The target is a conserved protein from the archaeon Sulfolobus acidocaldarius. Its site is a largely helical surface with an adjoining loop, mixing nonpolar side chains with polar and charged ones.

Target sequence: MVAKTYKIISIDMKDQSDLKKFIYVDERCVSQVLRELPDEAFISHACELYKYLIQYKNIRIKSRTVLFLLLLLGTDNISKALNIMKEKPSGTMYQIICCNTEKGHVNKSFNLNKKLRELLSENAIHSLEWLS

Starting minibinder, 79 residues: MSRKEKMRRLISEVANLPGGRRFLEENPEFLEEFEEELEEGGNEDDAFLLLNRMVTRVLMDSPEDPEELKEEYREIARD

All structures here are computed rather than measured, so every effect on binding is a prediction.

Binder helix 4 runs from the target loop at S109–L112, past target H45 and E48, to a hydrophobic patch around target Y52 and L128. Binder helix 5 lies along target R117–I125. Each candidate modifies the incumbent, the best design so far. Substitutions are always in the binder, and target residues are labelled as such.

The first candidate is N52→H/M60→I, in helix 4. N52 hydrogen-bonds to target H45, and M60 sits in the hydrophobic patch. The pair is predicted to destabilize the complex and is dropped. H52 keeps the hydrogen bond and reaches target L120, while I60 retains methionine's neighbours. Branched isoleucine may fit less comfortably, but the two effects cannot be separated.

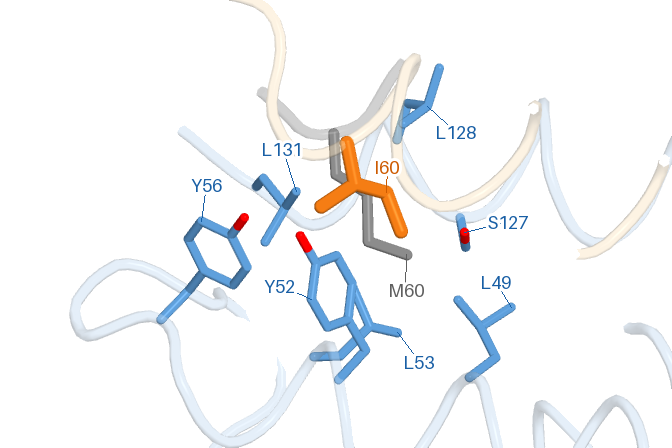
M60→I beside target Y52, Y56 and L128, with the old side chain gray, the new one orange and target residues blue. Only one of the repeated predictions is pictured each time, with dashes for its possible hydrogen bonds; only those that persist from model to model count as bonds in the text.

Next comes D46→N/L49→F/T56→I/E75→D. In helix 4, D46 hydrogen-bonds to target S109, L49 touches target F110 and L112, and T56 meets target L49 and A124; E75, in helix 5, has no lasting partner. Predicted to stabilize the complex, this set becomes the incumbent. N46 adds a hydrogen bond to the target F110 backbone, and F49 spreads over target S44, H45, V106, F110 and L120, although N52 loses its hydrogen bond. Either gain could help, but neither is isolated.

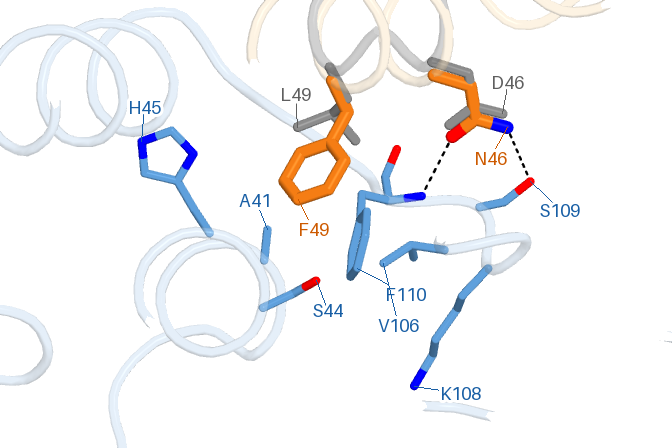
L49→F and D46→N near target H45, S109 and F110.

D61→I/R78→N replaces a helix 4 hydrogen-bond partner of target Y56 and a helix 5 arginine resting on target E118. The prediction is strong destabilization. N78 keeps its neighbour, but I61 only grazes target Y56. Losing the hydrogen bond, or the positive charge beside a glutamate, may be responsible.

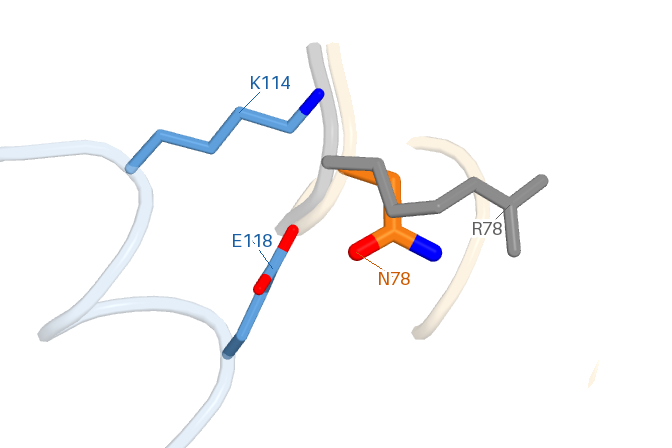
R78→N near target K114 and E118.

In F48→I/N52→H/R57→Q/R78→M, the old residues touch target R117, H45, Y52 and E118, respectively. This candidate is predicted to destabilize the complex greatly. The binder shifts: H52 hydrogen-bonds to target A124 and S127, M78 meets target I125, and I48 and Q57 make little contact. D45 loses its bond to the target L112 backbone, suggesting that the new contacts do not repay a loosened hold on the loop.

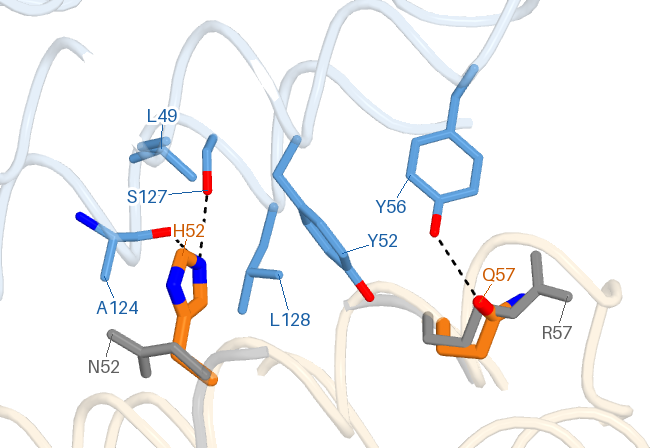
N52→H and R57→Q near target Y52, A124 and S127, with the old binder overlaid on the new pose.

F48→Q/R78→H revisits the residues lying against target R117 and E118. Predicted stability is essentially unchanged, and the incumbent stays. In a shifted pose, Q48 hydrogen-bonds to target S121, H78 touches target I125, and E37 forms a salt bridge with target K108. These gains may offset D45's separation from target L112.

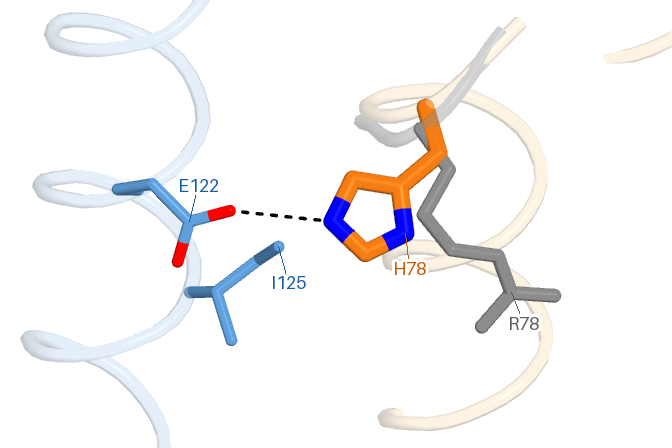
R78→H near target E122 and I125, with the old binder overlaid on the new pose.

K70→L changes a helix 5 lysine that leans on target I125. On its own, it is predicted to destabilize the complex sharply. Leucine still touches that residue, while F49 loses target L120 and R74 loses its packing against target E122. Lysine's charge or reach may matter, though the local contacts do not explain so large an effect.

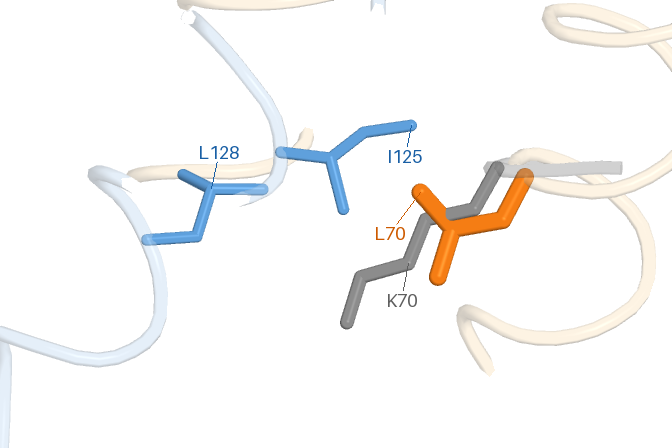
K70→L beside target I125 and L128.

N52→L makes the helix 4 neighbour of target H45 nonpolar. The modelled complex is destabilized. L52 instead meets target L49, A124 and L128, and the binder moves, giving up contacts to target F110 and L112. Leucine plausibly favors the hydrophobic patch at the loop's expense.

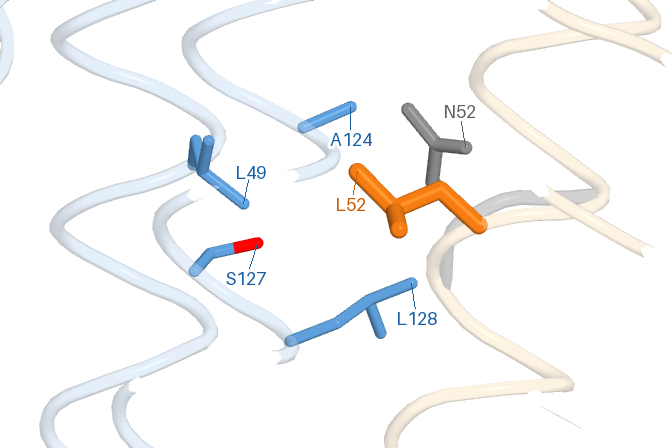
N52→L among target L49, A124 and L128, with the old binder overlaid on the new pose.

F49→L restores the original leucine in place of the ring lying across target S44, H45, V106, F110 and L120. The reversal is predicted to stabilize the complex and is carried forward. Leucine touches target F110 and regains target L112. Fit apparently matters more here than breadth of contact, and the earlier combination probably succeeded despite its phenylalanine.

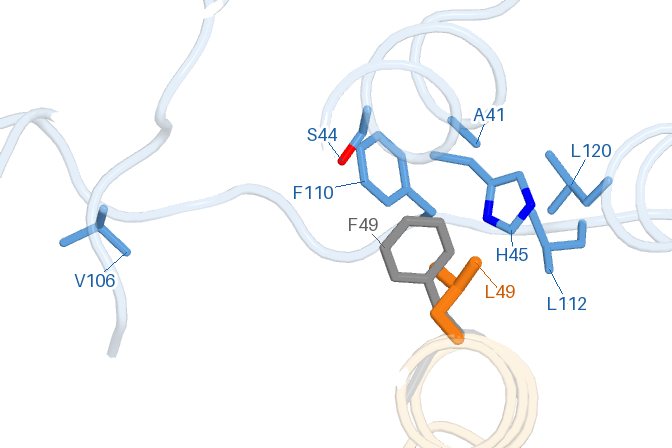
F49→L among target H45, F110, L112 and L120.

K70→L is now applied to this new incumbent, where lysine still rests on target I125. It is predicted to destabilize the complex. Leucine preserves the contact, and hydrogen bonds appear elsewhere, to target H45 and Y56. A penalty in both backgrounds suggests that lysine supplies something beyond nonpolar packing.

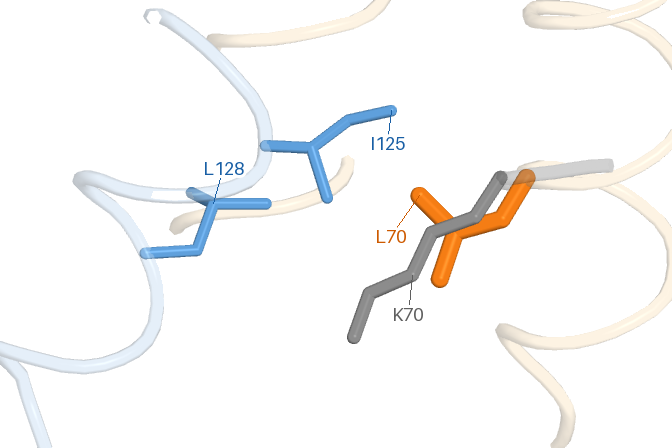
K70→L with target I125 and L128.

N43→F alters a binder loop residue that brushes target S109 and F110. The computed effect is destabilizing. Phenylalanine finds no consistent partner, so a small amide probably suits this polar edge better than a bulky ring.

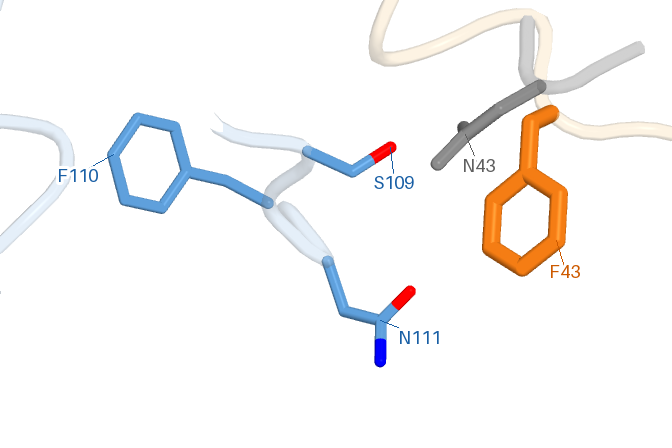
N43→F near target S109, F110 and N111.

R74→V/I76→E changes helix 5, where R74 lies against target I125 and I76 scarcely reaches target R117. Severe destabilization is predicted. The binder can no longer be placed reliably, leaving no new contacts to interpret. Removing a positive charge and adding a negative one near target E118 and E122 could be unfavorable, as could disturbing the helix itself.

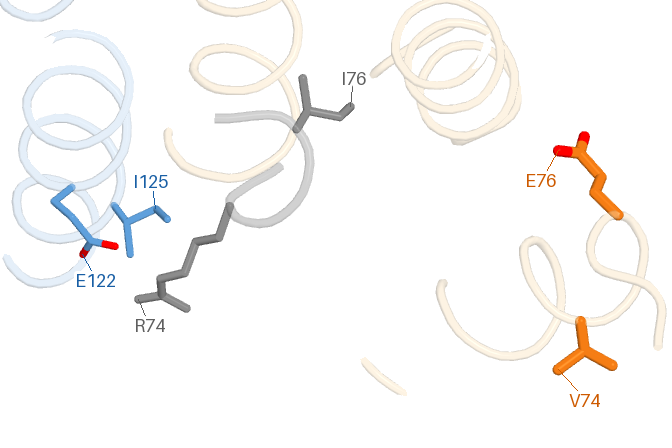
R74→V and I76→E overlaid on the earlier pose, near target E122 and I125.

Consider E29→D/L49→Y/R78→E/D79→E. E29, in helix 3, has no regular target partner; L49 touches target F110 and L112, R78 meets target E118, and terminal D79 grazes target R117. Together the substitutions are predicted to destabilize the complex substantially. Y49 adds target H45 and L120, and E79 gains a backbone hydrogen bond with target R117, but E78 places a negative charge beside target E118. Repulsion and aromatic bulk are both plausible costs.

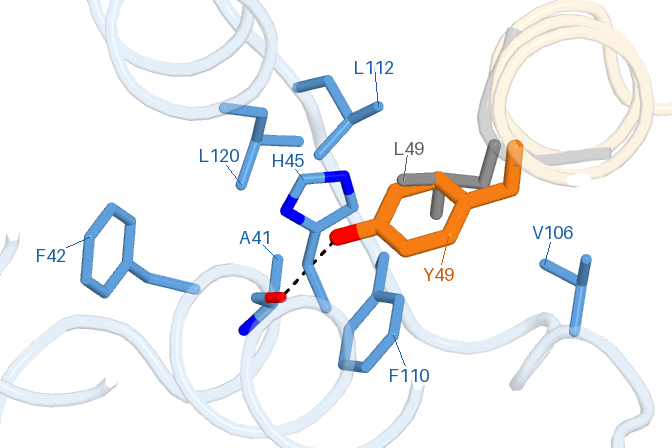
L49→Y among target H45, F110, L112 and L120.

L49→M/I56→T/L59→R/Y73→L spans both interface helices. L49 touches the target loop, I56 meets target L49 and A124, L59 rests on target L128, and Y73 covers target S121 and I125. The combination is predicted to destabilize the complex. M49 adds target L120 and T56 keeps the same neighbours, but R59 turns to target Y56, which M60 loses, and L73 misses target I125. Thinner hydrophobic packing is a likely cause.

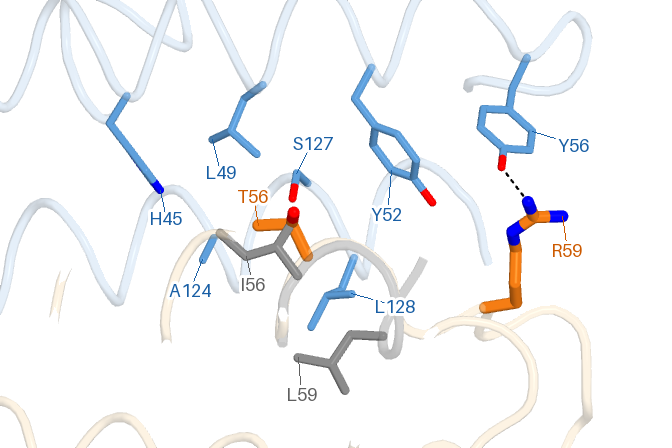
I56→T and L59→R near target L49, Y56, A124 and L128.

L49→D puts a carboxylate where leucine contacts target F110 and L112. A large destabilization is predicted. Aspartate leaves both for a hydrogen bond to target H45, which probably cannot repay the lost packing and the cost of stripping water from a charge.

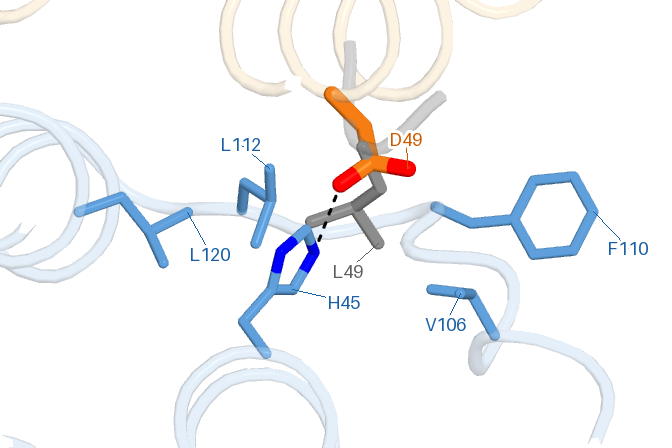
L49→D near target H45, F110 and L112.

Y73→N exchanges the helix 5 ring over target S121 and I125 for a short amide. This is predicted to destabilize the complex severely, and no dependable binding arrangement emerges. Because the substitution stands alone, it suggests that tyrosine's broad surface helps seat this helix.

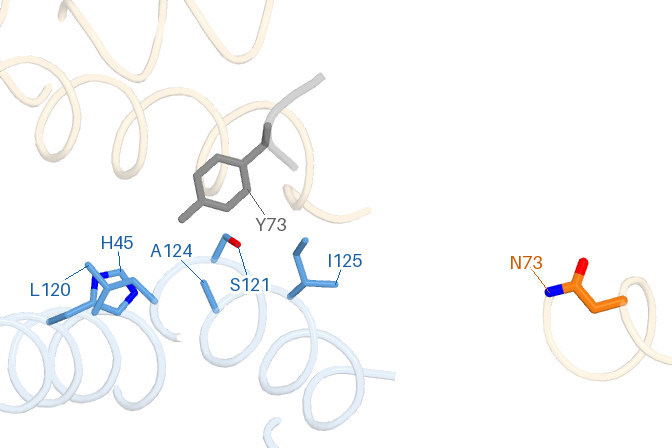
Y73→N overlaid on the earlier pose, near target S121, A124 and I125.

L49→M/I56→T changes the leucine against target F110 and L112 and the isoleucine against target L49 and A124. The pair is predicted to stabilize the complex and is kept. M49 holds the loop contacts and adds target A41, while T56 retains target L49. Flexible methionine may fill this space better, although threonine could contribute. The comparison also points to L59→R, Y73→L or both as the liability when they accompanied this pair.

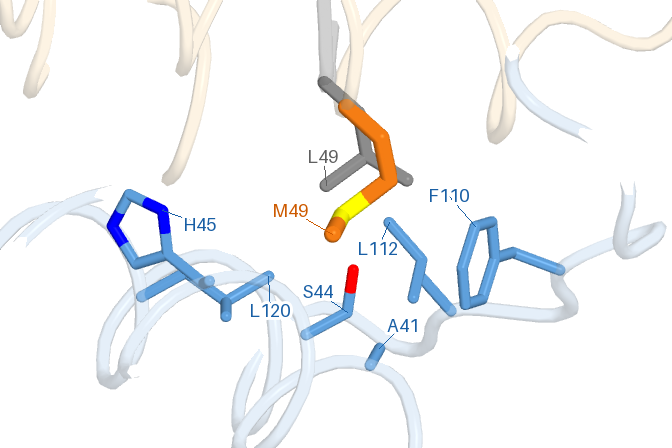
L49→M among target A41, F110 and L112.

In E33→L/R57→L/R74→M/D79→K, E33 of helix 3 and D79 lightly touch target M1 and R117, respectively. R57 rests on target Y52, while R74 contacts target I125 and forms a salt bridge with target E122. The set is predicted to destabilize the complex greatly. Its placement is too uncertain to show new contacts. Methionine cannot keep the salt bridge, which is one possible cause among several.

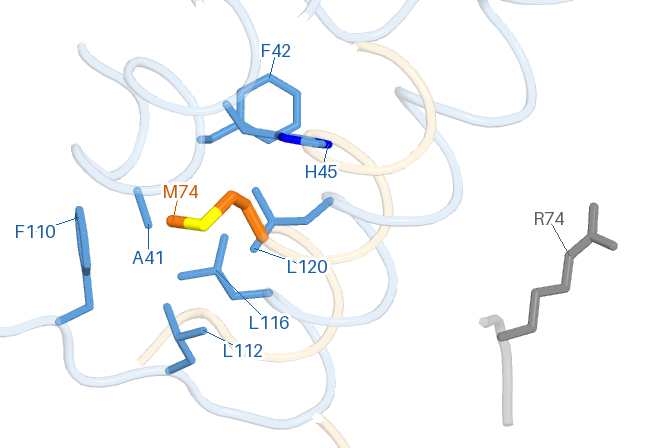
R74→M overlaid on the earlier pose, with target H45, F110, L112 and L120 drawn.

The best design overall is therefore the one produced by L49→M/I56→T. It differs from the start by D46→N/L49→M/E75→D, and is predicted to form a far more stable complex, with a confidently modelled interface.

Final sequence: MSRKEKMRRLISEVANLPGGRRFLEENPEFLEEFEEELEEGGNEDNAFMLLNRMVTRVLMDSPEDPEELKEEYRDIARD

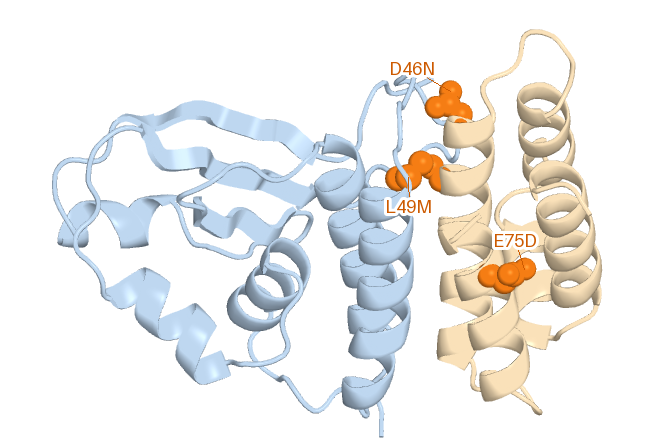
The final complex, with the target pale blue, the binder pale orange and side chains that differ from the start as orange spheres.

The predictions favor a binder that holds the target loop with small polar side chains: N43, D45 and N46 hydrogen-bond to target S109 or the backbones of target F110 and L112. Beside them, binder position 49 prefers a nonaromatic hydrophobic residue, best as methionine paired with T56. Farther along helix 4, the favored design keeps N52 against target H45, R53 paired with target E48, L59 and M60 on the hydrophobic patch, and D61 bonded to target Y56. On helix 5, the models favor aromatic Y73 and long, positive side chains at 70, 74 and 78, although the evidence for 74 and 78 comes only from combined substitutions, and histidine at 78 is tolerated in one.

The same predictions argue against aspartate or an aromatic ring at binder position 49, phenylalanine at 43, leucine at 52 or 70, a small amide at 73 and, less certainly, an acid facing target E118. Extra contacts alone are no assurance of better predicted binding, particularly when they draw the binder away from the target loop.